Recognition of a DOMON-like domain by a helical minibinder

A binding site built from beta strands poses a problem of mixed chemistry: a partner must cover exposed nonpolar side chains while accommodating the charged and polar groups beside them. Here the site belonged to a DOMON-like domain-containing protein from Cyanophyceae, and the partner was a 73-residue minibinder, examined as a ranked series of mutants. All structures and outcomes were computed predictions, not laboratory measurements.

Target sequence: MRSHTFSLQPFKPVNIDLQITGEVARENHILTVHYILKGDLNKIELPPTEKNPNRKDGLWETTCFEFFLGRHYSSHYWEFNLSPGGDWNVYRFEDYRKTMELENSVHSLPFNVLRDSNALFLGLELDLHELDTTVNENFDISITTVIKQKDGDISYWAVEHCGKEADFHLRDSFLFYV

Starting binder sequence: RYEIIFEFLTSQADGLSQEDVDYAREALDAAGSDGDKRKLLTLILRVLDDDTPEDIEAARQNAMSVADEIMAQ

The two are predicted to dock like this:
Amino acid sequence: MRSHTFSLQPFKPVNIDLQITGEVARENHILTVHYILKGDLNKIELPPTEKNPNRKDGLWETTCFEFFLGRHYSSHYWEFNLSPGGDWNVYRFEDYRKTMELENSVHSLPFNVLRDSNALFLGLELDLHELDTTVNENFDISITTVIKQKDGDISYWAVEHCGKEADFHLRDSFLFYV
Amino acid sequence: RYEIIFEFLTSQADGLSQEDVDYAREALDAAGSDGDKRKLLTLILRVLDDDTPEDIEAARQNAMSVADEIMAQ
């Protein structure tokens, strides 16, 4: 099992006290991603829990937990979008921001969200076989989050920001080898 | 599933003794509904949240009180 803990940093300073931490781990074909968001969550735009979570486009337009999964010896990668309300999406890319398509091999993406006024947990287990991968294949991972405040401010959080602008797709930021 | 979440959250909760964790694990296993499991886990999440010893202790007591309720059923 390979495991990494993380603490995310905003691209530029934010005017609220938030912490985003967690872990990413792999055992065989199972990838586990856990996020903890701590702070005054009443100041954050958090989508309410959906009765019937579904695939949805544009989730990054509000608060959205994300991770990027790149094949280690390739420019190919996926972007996973996880809404606090339960909606999700998976996109695949052939190269940096190129040929963005829905990953149709993923039909459901269940994850758990626990929330309180000052803390939110989001936890996902992914069977990598759903992505037509092998157990011997290795990946580089980036963990990111978009935070939308109720006043309209949006901040972009990552382990490391590698560009002049906030840009989660930069491969140099895929720091977690699994 | 809930067990993996439990182990992660309790690993982060310095305010819970090993005895607290062991008891809460028993309560999680004994819970008859997803609602009870989620309630217990959310209170454990609250132990992670707090910034003063008094608030941490209050969160701990709330989590253990729910564990007691589950174990009494």

In the starting model, Ile5, Phe8 and Leu9 of the binder's first helix gathered around target Phe121. From the third helix, Arg38, Leu45, Arg46 and Asp49 met the target's strands and turn between Val113 and Phe121. Each mutant was compared with the parent sequence, meaning the best design up to that point.

1. Asp49Ala was predicted to improve on the parent sequence. In the third helix, binder Asp49 had rested against target Asn118 and Ala119, close to the like charge of Asp116. Alanine kept the Asn118 contact, and binder Leu48 gained one with target Ile36. Relief of charge repulsion probably contributed, and the mutation was carried forward.

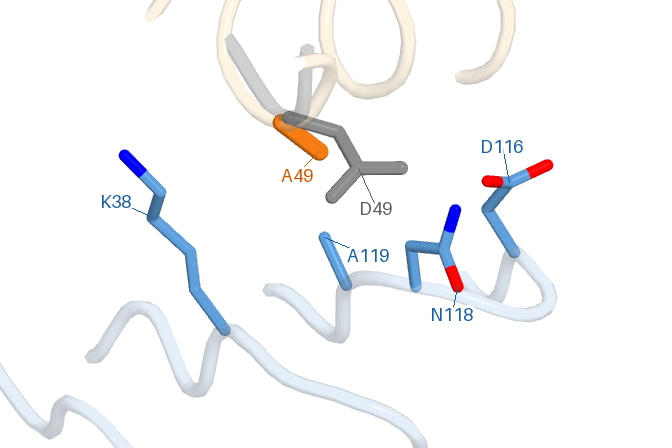
Asp49Ala, with the old side chain in gray, the new one in orange, and target Lys38, Asp116, Asn118 and Ala119 in blue. Each close-up shows one of several predicted models, with close polar atoms joined by dashes; the text goes by what most predictions agree on, which may be fewer bonds.

2. The computed outcome of Phe8Trp was a loss. In the first helix, tryptophan covered the same target residues as phenylalanine (Gly22, Glu23, His34, Ile36 and Phe121) and added hydrogen bonds to Glu23 and His34. However, the hydrogen bonds from binder Arg38 to target Asn112 and from the binder's Leu48 backbone to target Lys38 disappeared. The larger ring may have shifted the seating of the third helix.

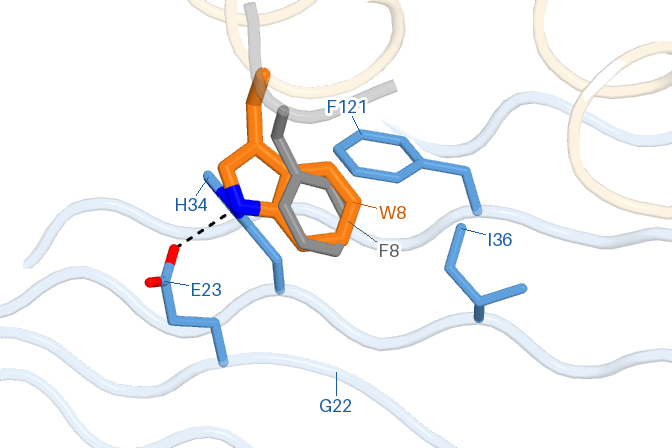
Phe8Trp with target Gly22, Glu23, His34, Ile36 and Phe121.

3. The Thr42Tyr mutant was dropped, with far worse predicted binding. Binder Thr42, in the third helix, had only grazed target Leu114 and Arg115. With tyrosine the binder could not be placed reliably, so there were no new contacts to interpret. A rigid aromatic ring may simply have lacked room.

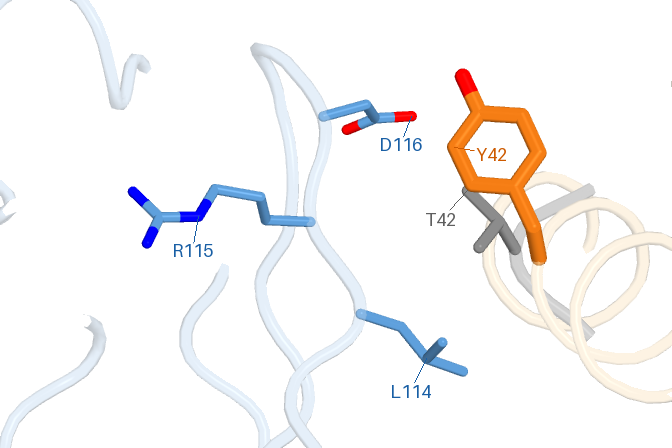
Thr42Tyr with target Leu114, Arg115 and Asp116.

4. Introducing Tyr2Asn was expected to weaken binding. The tyrosine, early in the first helix, had brushed target Asn112, whereas asparagine made no lasting contact. Binder Arg1 now touched Asn112, while binder Arg38 lost its hydrogen bond to that residue and its packing against target Leu114. The cost therefore seemed indirect.

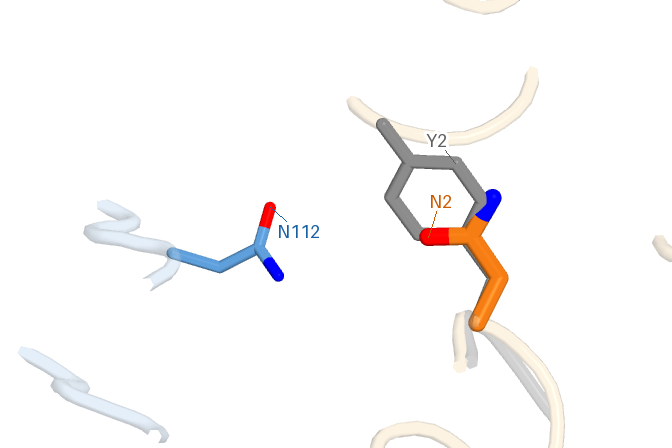
Tyr2Asn with target Asn112.

5. Thr42Met was a predicted regression from the parent sequence. Methionine lay against target Leu114, Arg115 and Asp116, making fuller contact than threonine had, and binder Ala49 and Asp51 gained interactions with target Lys38. In exchange, binder Leu45 left target Leu114, and the hydrogen bonds from binder Arg38 to target Asn112 and binder Leu48 to target Lys38 were lost. The new contacts apparently displaced more useful ones.

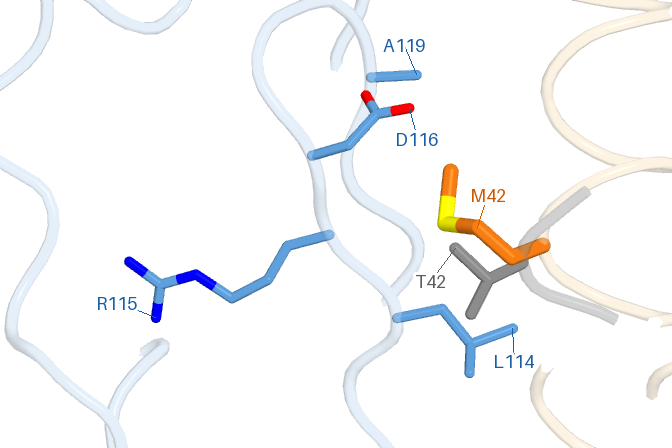
Thr42Met with target Leu114, Arg115, Asp116 and Ala119.

6. For modelled engagement of the target, Leu45Ile was a loss. From the third helix, leucine had spanned target Leu114, Ala119, Leu120 and Phe121. Isoleucine no longer reached Leu120, and a new contact between binder Ala49 and target Ala119 did not compensate. The two side chains are isomers, which suggested that branching nearer the backbone suited this patch less well.

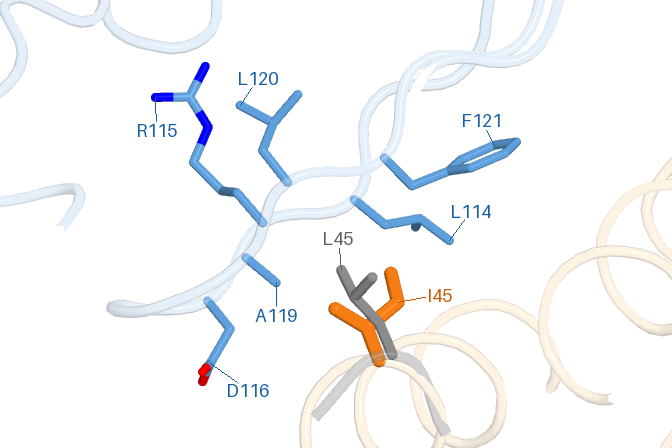
Leu45Ile with target Leu114, Ala119, Leu120 and Phe121.

7. The Ile5Met/Thr42Glu/Ala49Gln mutant was set aside as a far poorer predicted binder. Met5 added target Leu114 to isoleucine's contacts with Asn112 and Phe121, Glu42 settled against the same leucine, and Gln49 formed hydrogen bonds with target Asp116 and Asn118. Binder Leu48 lost target Ile36. These contacts did not explain so large a decline, and no single mutation could be blamed.

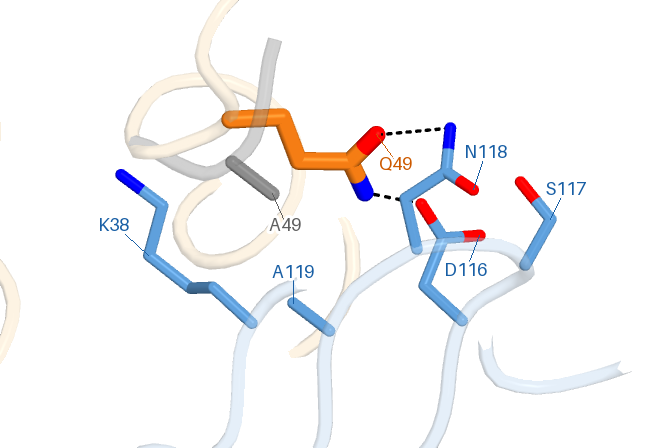
Ala49Gln with target Lys38, Asp116, Ser117, Asn118 and Ala119.

8. Adding Thr10Leu made predicted binding weaker. Neither threonine nor leucine at this first-helix position held a persistent contact with the target. Elsewhere, binder Gln12 gained packing against target Ile36, and binder Leu48 against target Lys38, so the contacts left the loss unexplained.

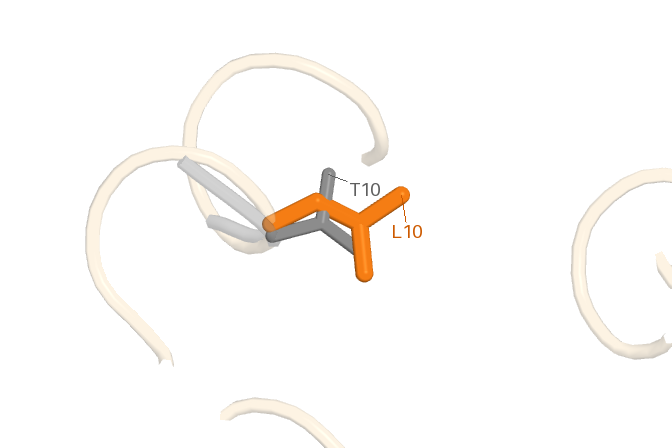
Thr10Leu, with no target residue near enough to be drawn.

9. Tyr2Glu/Phe8Tyr/Ala49Arg fell far below the parent sequence in the prediction. Glu2 gave up tyrosine's light touch on target Asn112, Tyr8 kept the contacts of phenylalanine, and Arg49 formed a salt bridge with target Asp116. Binder Arg38 again lost its hydrogen bond to target Asn112. The new ion pair did not rescue the combination, and the cost could not be apportioned.

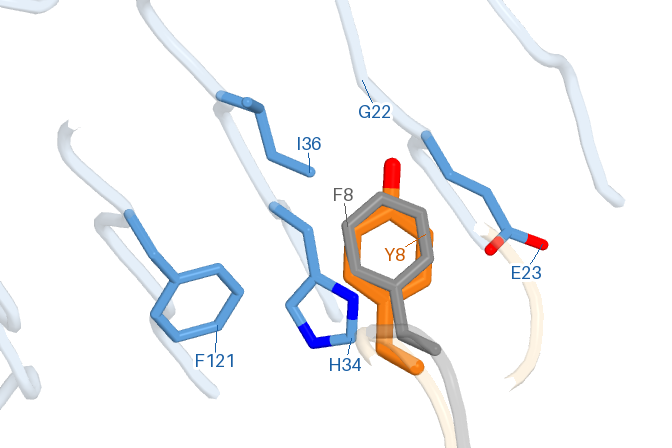
Phe8Tyr with target Gly22, Glu23, His34, Ile36 and Phe121.

10. The computed result of Tyr2Phe/Arg38Ala/Ala49Glu was a large loss, and no dependable bound arrangement emerged. Alanine removed the binder arginine that had hydrogen-bonded to target Asn112 and the Val113 backbone and leaned on Leu114. Glu49 restored a negative charge to a position near target Asp116, while Phe2 lacked the tyrosine hydroxyl. The two charge changes were plausible causes, but neither was isolated.

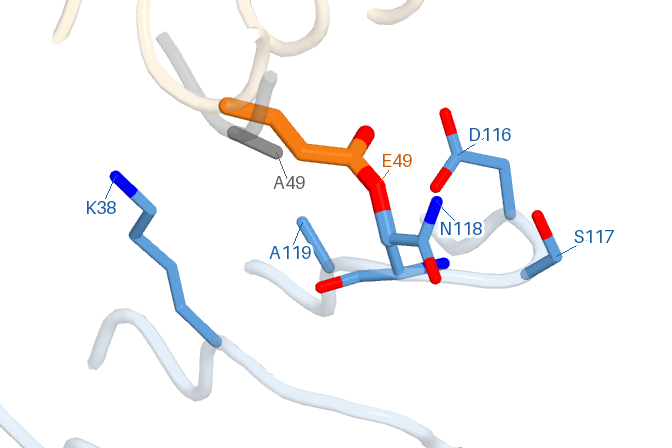
Ala49Glu with target Lys38, Asp116, Ser117, Asn118 and Ala119.

11. The Asp50Arg mutant was predicted to bind far better and became the parent sequence. In the loop after the third helix, the aspartate had scarcely reached target Asn118. Arginine formed a salt bridge with target Asp116, already a partner of binder Arg46 in the starting design. Binder Leu45 extended its packing to target Arg115 and Asp116, and binder Gln12 met target Ile36. Replacing a short anion with a long cation probably complemented this acidic spot and drew the neighbouring surfaces together.

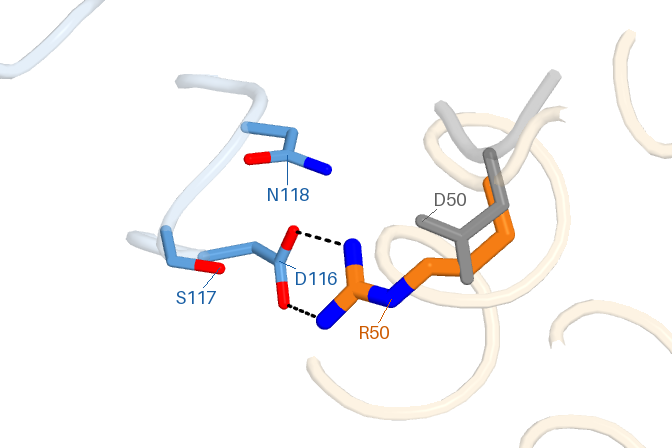
Asp50Arg with target Asp116, Ser117 and Asn118.

12. Introducing Arg1Ser/Ile5Asp/Thr42Leu left expected binding about the same, and the mutations were not retained. Ser1 hydrogen-bonded to target Glu125, which arginine had hardly touched. Asp5 kept contact with target Phe121 and made hydrogen bonds to His34 and Asn112, but lay near the like charge of Glu125. Leu42, like threonine, only skimmed the surface. Binder Leu41 gained target Leu114, while binder Leu45 lost target Asp116 and binder Asp51 lost a salt bridge to target Lys38. Gains and losses may have cancelled.

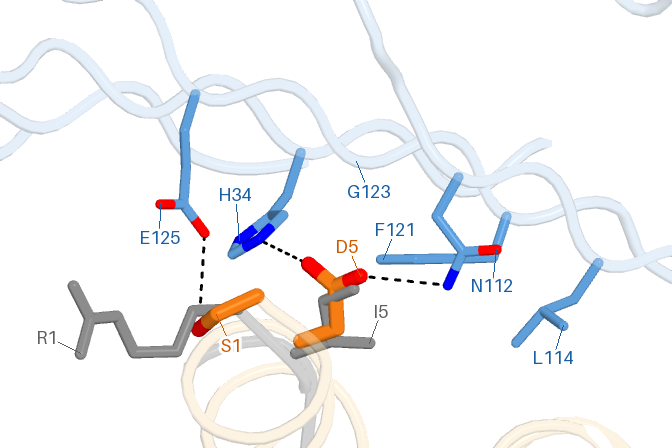
Ile5Asp and Arg1Ser with target His34, Asn112, Phe121 and Glu125.

13. Ala49Arg was a large predicted regression from the parent sequence. Arginine kept alanine's contact with target Asn118 and added a salt bridge to Asp116 and a hydrogen bond to Ser117. However, binder Arg50 and Leu45 both lost their hold on Asp116, and the bridge from binder Asp51 to target Lys38 broke. The new arginine seemed to compete for a carboxylate that was already well served.

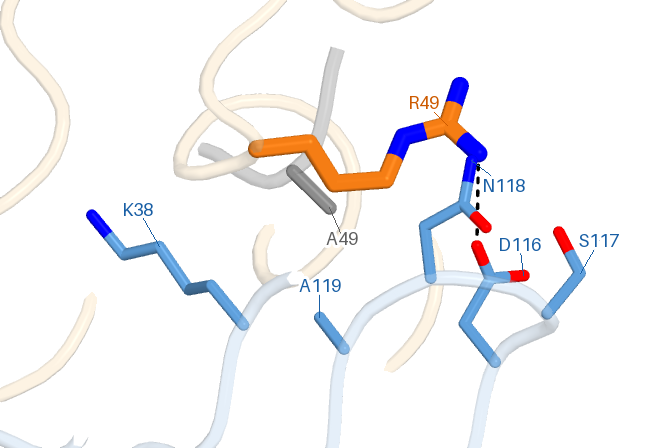
Ala49Arg with target Lys38, Asp116, Ser117 and Asn118.

14. The modelled outcome of Arg1Ser/Ile4Arg/Leu48Ile was an improvement, and all three mutations were carried forward. The Ser1 backbone hydrogen-bonded to target Glu125. In the first helix, Ile4 had made only glancing contact with target Thr32, His34 and Glu125, whereas arginine both lay against Thr32 and hydrogen-bonded to it. Ile48 preserved leucine's packing with target Ile36 and its backbone bond to target Lys38. Binder Ala49 gained target Ala119, and binder Leu45 lost target Arg115. The added polar contacts may have helped, although no mutation was tested alone.

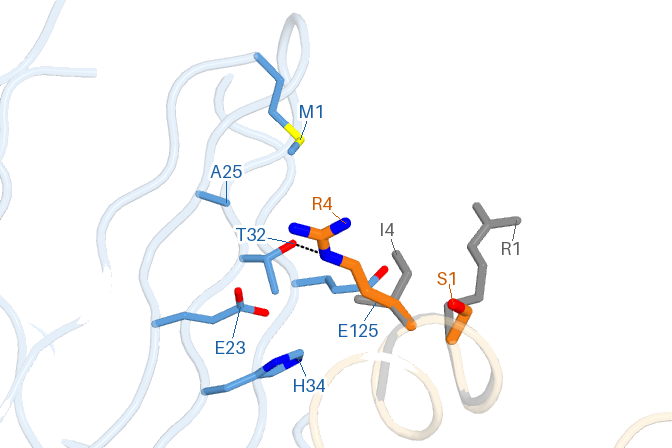
Ile4Arg and Arg1Ser with target Thr32, His34 and Glu125.

15. The Phe8Leu mutant was rejected, with poorer predicted binding. Leucine retained only target His34, giving up Gly22, Glu23, Ile36 and Phe121. Binder Gln12 and Ile48 also parted from target Ile36, and binder Leu45 from target Asp116. A smaller aliphatic group apparently could not span the strands as the flat ring had.

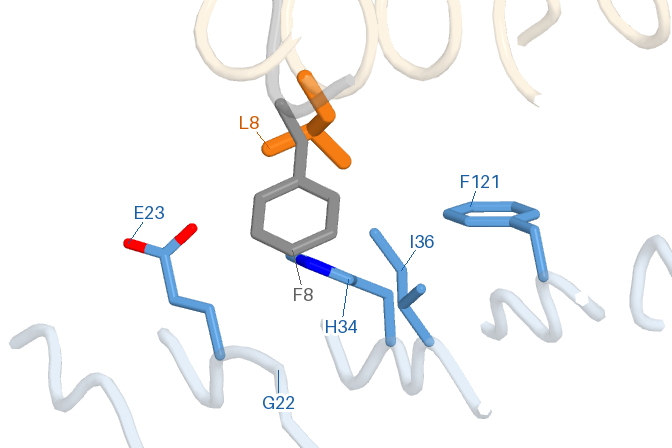
Phe8Leu with target Gly22, Glu23, His34, Ile36 and Phe121.

16. Adding Phe8Tyr alone was expected to make little difference to binding, and phenylalanine was retained. Tyrosine covered target Gly22, Glu23, His34 and Ile36, although it lost Phe121. A six-membered aromatic ring seemed sufficient, with no evident benefit from the hydroxyl.

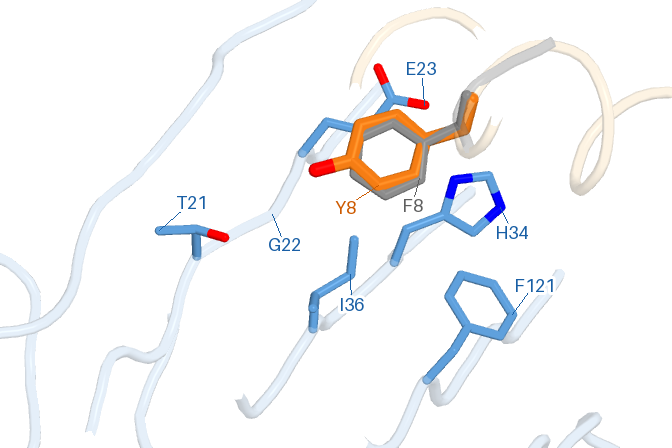
Phe8Tyr with target Thr21, Gly22, Glu23, His34, Ile36 and Phe121.

The best design overall carried Arg1Ser/Ile4Arg/Leu48Ile/Asp49Ala/Asp50Arg. It ranked far above the starting design in predicted binding, and its interface was modelled with confidence.

Final binder sequence: SYERIFEFLTSQADGLSQEDVDYAREALDAAGSDGDKRKLLTLILRVIARDTPEDIEAARQNAMSVADEIMAQ

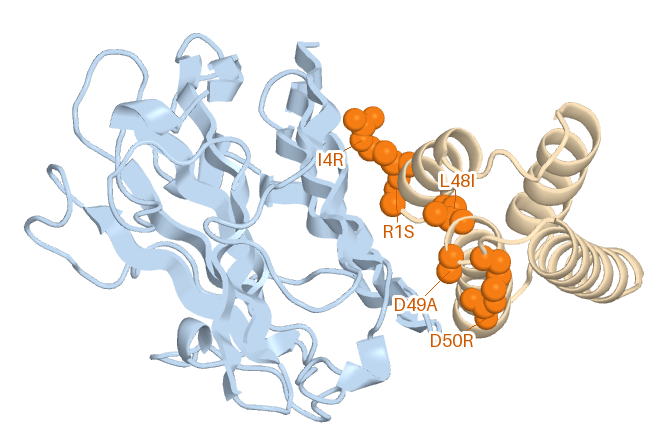
The final complex, with the target in pale blue, the binder in pale orange, and side chains that differ from the start as orange spheres.

Against this target, the predictions favored a nonpolar centre of well-matched shape. Binder position 8 called for phenylalanine or tyrosine over tryptophan or leucine, and position 45 for leucine over isoleucine. Binder Ile5 and Leu9 completed the cover of target Phe121, although Asp5 was tolerated in one combination, and either leucine or isoleucine at position 48 met target Ile36.

Around that centre, the predictions favored arginine at binder position 50, joining Arg46 at target Asp116, with a small, neutral alanine at 49. The best model also paired binder Arg38 with target Asn112 and the Val113 backbone, and binder Ser1, Arg4 and Asp51 with target Glu125, Thr32 and Lys38, respectively. The predictions disfavored aspartate or a competing arginine at binder position 49, tyrosine or methionine at 42, asparagine at 2 and leucine at 10. An added hydrogen bond or salt bridge was best judged together with the contacts that it displaced.